# Fitting a minibinder to a Pseudomonas heme-binding protein

The surface covered by this 63-residue minibinder combined a helix, bearing aromatic and positively charged side chains, with loops offering leucines, a proline and exposed backbone. It belonged to a GlcG/HbpS family heme-binding protein from Pseudomonas aeruginosa.

Target sequence: MKSTFARQLNSRRAQAFTLALALSTGASAANDRQPGITSVPRLSAEMAQQAVTAAVLACRKEGWKVTASVVNPDGVLQAALRDDGAGPHTVSFSYRKAYSAASYMVDTLKLDQEVQRTPDIQSLRGADETLILGGGIPIRNGAQLIAAIGVSGTPSATIDDRCAQAGIAAIDSALR

Starting binder: MKKEVDDEEKKEILEAIKEKHPKFKKLYALKVKKDRVEAYFKDKDGLNFVLIRENGKSQIYPV

All structures were computed, and every verdict on binding was a prediction from a modeled interface rather than a measurement. Each step made replacements in the best design so far, the incumbent.

## The strands facing the target's helix

The first step checked K31D in silico, and it looked like a downgrade in predicted binding. On the binder's first strand, K31 had hydrogen-bonded to the backbone of target R125, A127 and T130, despite the like charge of target R96 nearby. The variant could not be placed reliably. Aspartate might have suited R96, but it lacked lysine's reach and hydrogen-bond donors.

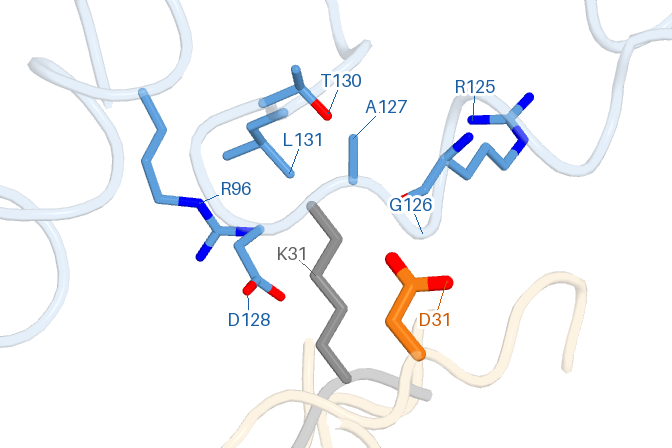
K31D, with the old side chain gray, the new one orange and target residues, including R96, R125, A127 and T130, blue. Only one of the repeated predictions is pictured each time, with dashes for its possible hydrogen bonds; some don't hold up in repeat predictions, and the text doesn't count them.

After Y40W, predicted binding was tentatively reduced. On the second strand, binder Y40 had rested against target F93 and L131 and hydrogen-bonded to R96. Tryptophan may have been too bulky there, though no dependable arrangement emerged to show it.

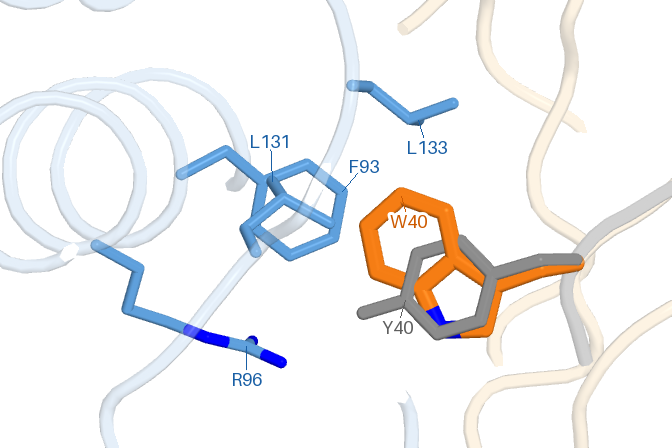
Y40W beside target F93, R96, L131 and L133.

Together, K33D and E38I were predicted to leave the design less able to bind. Binder K33, in a loop, had hydrogen-bonded to the backbone of target D128, while second-strand E38 had touched target F93 and formed a salt bridge with R96. Isoleucine could not supply that bridge, but with two replacements and an uncertain complex, neither could take the blame alone.

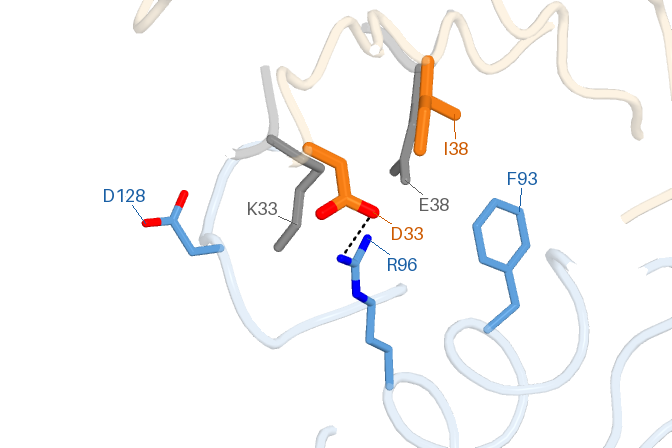
K33D and E38I with target F93, R96 and D128.

## The binder's N-terminal loop

My read on K2R was probably no real difference in predicted affinity. Neither lysine nor arginine kept steady contact with the target, and the incumbent stayed.

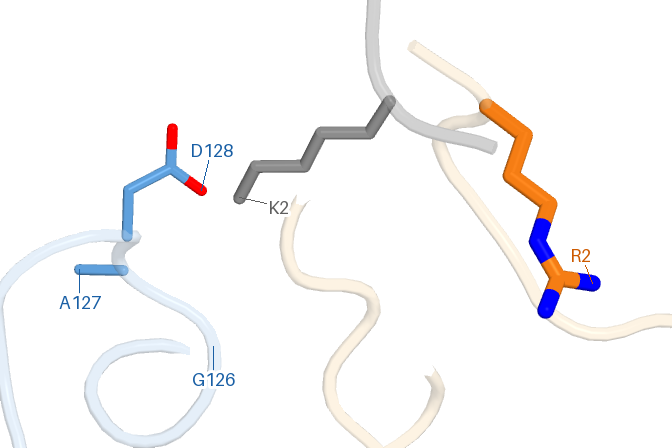
K2R with target G126, A127 and D128.

The K2S variant was expected to bind on par with the incumbent. Serine made no lasting contact either, suggesting that length and charge mattered little here. It was not kept.

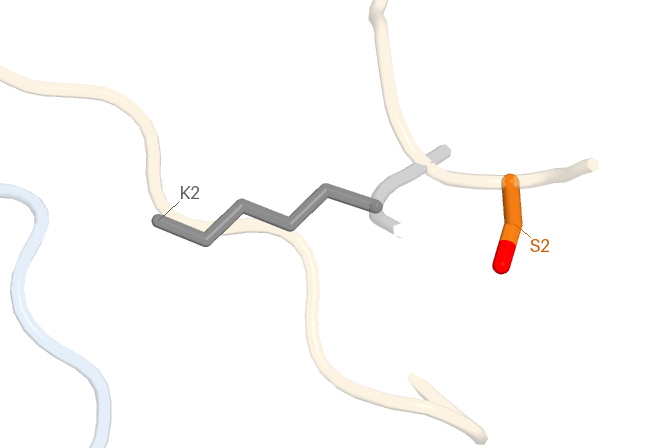
K2S, with the old binder overlaid on the new pose and no target residue near enough to draw.

## Across the sheet to the C-terminus

Checked in silico, K31Q with P62I looked like a predicted downgrade. Besides removing the lysine, this step altered the binder's fourth strand, where P62 had nestled against target G153, T154 and P155, its backbone bonding to H89. The variant's placement was unresolved; losing either lysine's reach or proline's rigidity could have mattered.

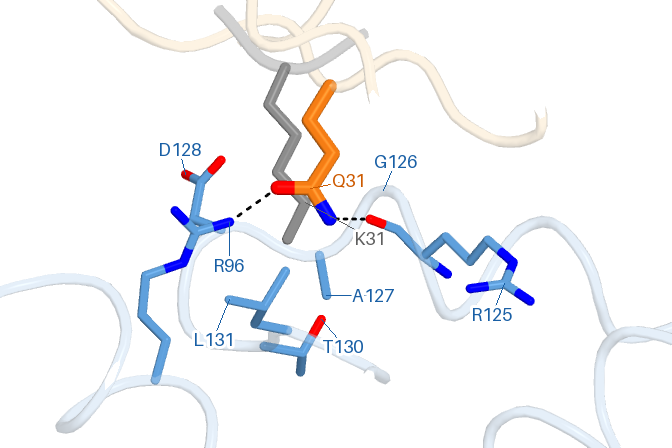
K31Q near target R96, R125, A127 and T130.

With E38A and N48T, modeled binding appeared sharply reduced. Alanine removed the charge that had paired with target R96. On the third strand, binder N48 had shared a backbone hydrogen bond with target P155, which branched threonine might have disturbed. No trustworthy complex emerged, and the two effects could not be separated.

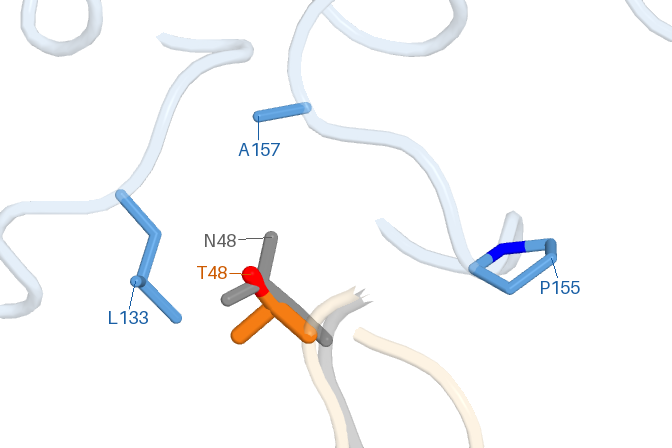
N48T with target L133, P155 and A157.

K31W was predicted to make the design less able to bind. Its position on the target became uncertain. Like aspartate, tryptophan probably could not imitate a flexible amine bonding to several points along the target's loop.

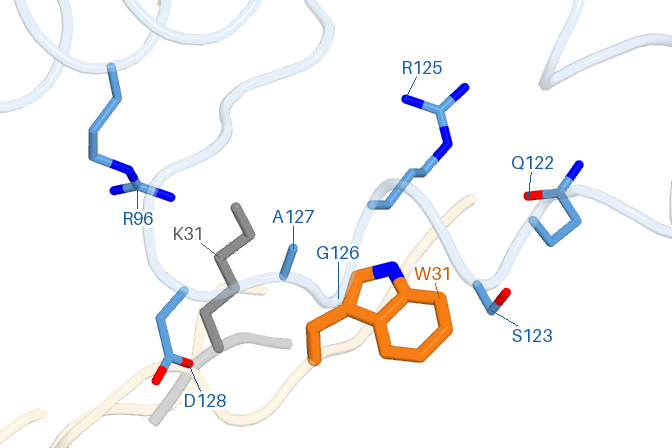
K31W among target residues including R96, R125, G126 and A127.

My read on I52V with V63N was probably a large loss in predicted affinity. Binder I52, on the third strand, had leaned on target H89. The binder's terminal V63 had touched target F93 and L133, its backbone bonding to K97, S152 and G153. Both replacements reduced hydrophobic surface, a plausible cause, though the variant had no reliable placement.

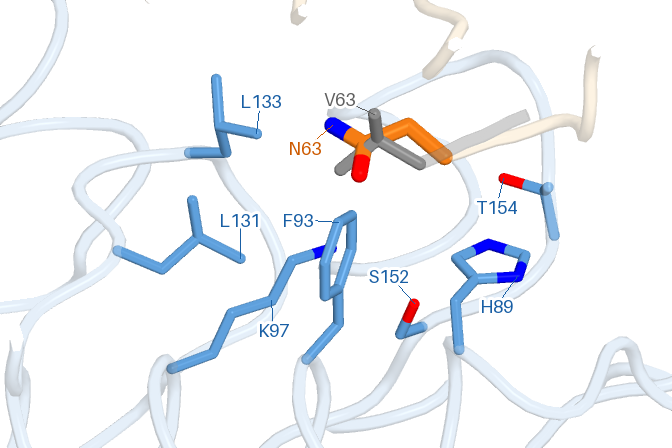
V63N with target residues including F93, K97, L133 and S152.

## The first strand and its neighbors

The A29Y variant was expected to bind more strongly than the incumbent. On the binder's first strand, alanine had made no steady contact, whereas tyrosine lay against target R125 and hydrogen-bonded to the backbone of G126. Its long ring and polar tip apparently reached unused surface. Elsewhere, binder Y40 gained contact with target L133, and binder L47 lost target S156. A29Y was carried forward.

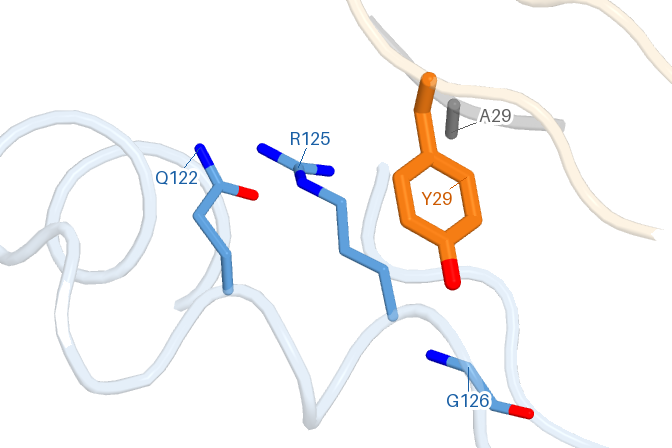
A29Y beside target Q122, R125 and G126.

In silico, E38K looked like a major downgrade in predicted binding. It put a positive charge where glutamate had paired with target R96, and no convincing complex formed. This lone replacement suggested that the acid mattered, particularly with binder K31, K33 and R36 already crowding that arginine with like charge.

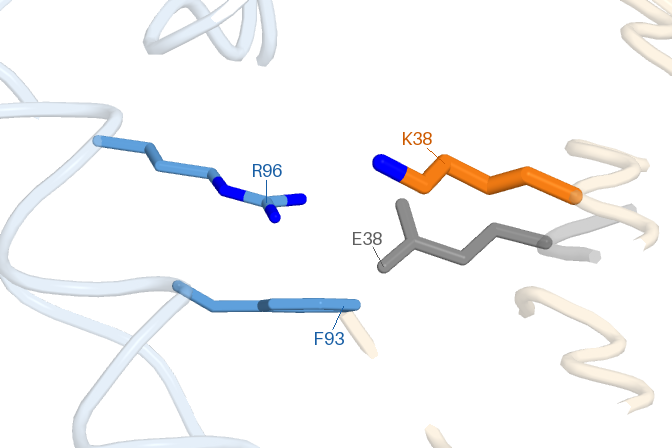
E38K with target F93 and R96.

After K31Y and P62Y, computed binding was tentatively reduced. Binder Y62 kept proline's contacts and added target W64, but binder Y31 only grazed target G126 and D128, without lysine's hydrogen bonds. Binder Y40 also lost its bond to target R96, and binder F49 its contact with target P155. The added aromatic contact seemingly could not cover those losses.

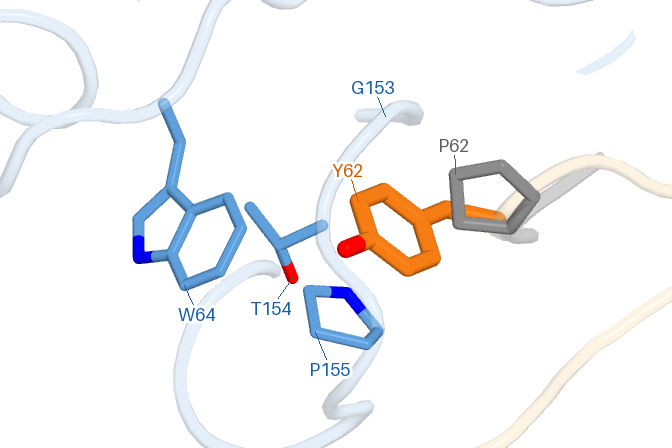
P62Y with target W64, G153, T154 and P155.

## The central aromatics and the third strand

Y40F with N48E was predicted to leave the design better able to bind. Binder F40 kept its contacts with target F93, L131 and L133 while giving up the hydrogen bond to R96. Binder E48 preserved the backbone bond to target P155 but sat near the like charge of D112. Binder V63 lost contact with target F93 and its bond to G153, and binder K31 stopped resting on target G126. These contacts did not explain the gain. Both replacements joined the incumbent, neither earning credit alone.

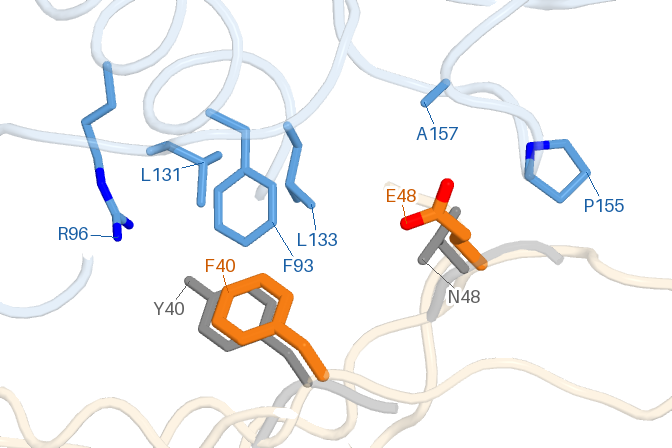
Y40F and N48E with target F93, R96, L131, L133, P155 and A157.

I read E48R as a probable loss in modeled affinity. Arginine retained the backbone bond to target P155 and turned the like-charge pairing with target D112 into a salt bridge. That attractive contact left the result unexplained, a reminder that a new salt bridge need not improve an interface.

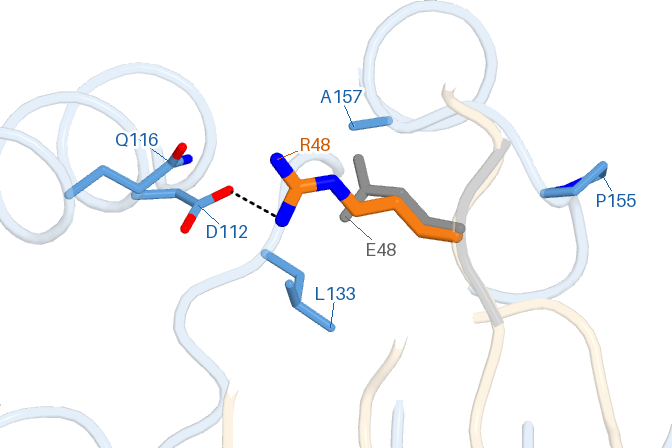
E48R near target D112, Q116 and P155.

The variant with E38T and E48P was expected to bind far more weakly than the incumbent. It could not be positioned with confidence. Threonine lacked the charge to pair with target R96, and proline may have distorted the strand bonded to target P155; either could have contributed.

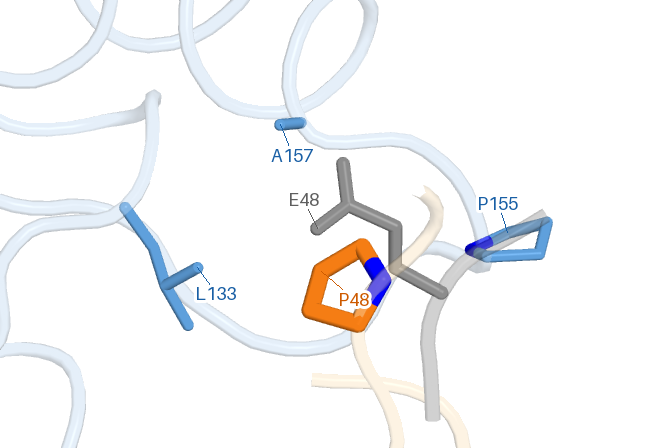
E48P with target L133, P155 and A157.

Checked in silico, F49Y looked like a wash for predicted binding. Either ring on the binder's third strand rested on target P155, and the hydroxyl seemed to add nothing. Phenylalanine stayed.

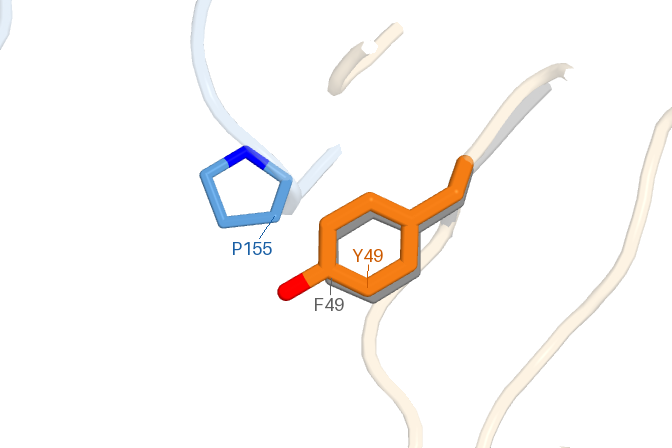
F49Y beside target P155.

## The binder's loops beside charged target residues

Following V63K, predicted binding appeared reduced. Lysine kept the contact with target L133, touched A157 and formed a salt bridge with D160. However, it sat near positively charged target K97, and valine's backbone bonds to target K97 and T154 disappeared. Those costs probably outweighed the new contacts.

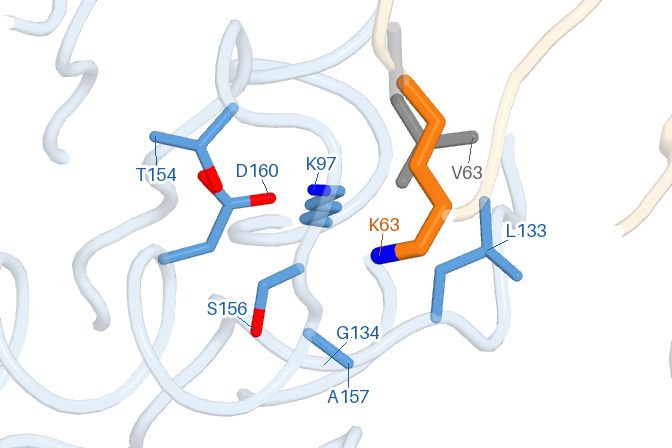
V63K near target K97, L133, T154, A157 and D160.

K33M was predicted to make the design better able to bind. In the incumbent, binder K33 no longer bonded to target D128 but still sat near target R96. Neutral methionine only brushed those residues, so relief of repulsion was a plausible explanation. Binder E48 also gained a hydrogen bond to the backbone of target A157, and binder I52 reached target F93. K33M was kept.

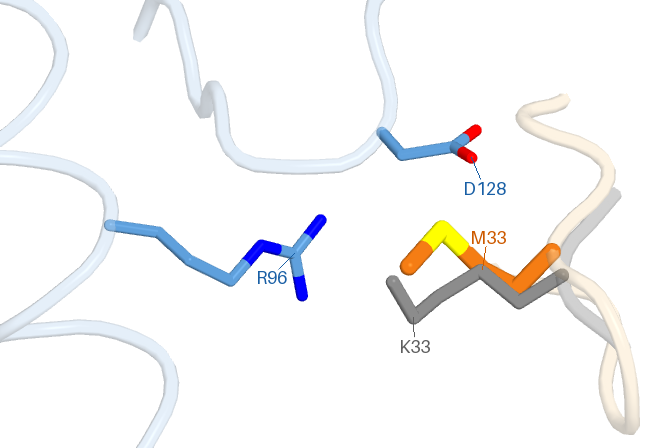
K33M with target R96 and D128.

## What this target wanted from a binder

The best design carried A29Y, K33M, Y40F and N48E. Its predicted binding was far better than the starting design's, with a confidently modeled interface.

Final binder: MKKEVDDEEKKEILEAIKEKHPKFKKLYYLKVMKDRVEAFFKDKDGLEFVLIRENGKSQIYPV

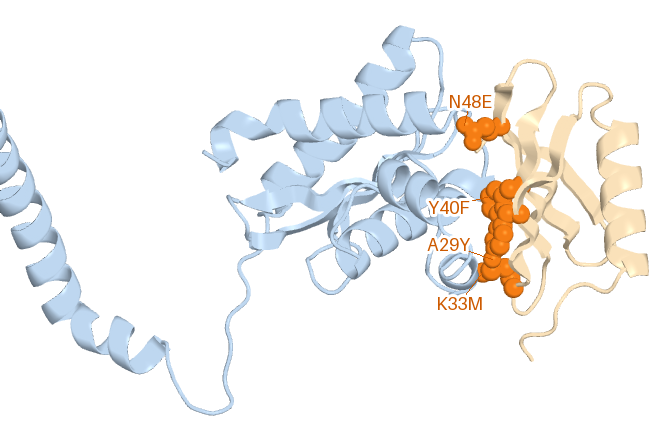
The final complex, with the target pale blue, the binder pale orange and side chains that differ from the start as orange spheres.

The predictions favored a hydrophobic center, with binder Y28, F40, V50 and I52 covering the patch formed by target F93, L131 and L133. Position 40 accommodated tyrosine or phenylalanine better than tryptophan. Beside that center, they favored binder Y29 reaching target R125 and G126, binder K31 donating hydrogen bonds to the target's backbone, and binder E38 pairing with target R96. At binder position 33, neutral methionine fared better than lysine.

Around target P155, the favored design used binder L47, P62 and an aromatic ring at 49, plus a backbone bond from position 48, where glutamate outperformed arginine. Small, hydrophobic valine suited the binder's C-terminus.

The predictions argued against replacing binder K31, reversing the charge of binder E38, or adding positive side chains at binder positions 48 and 63 merely to gain a salt bridge.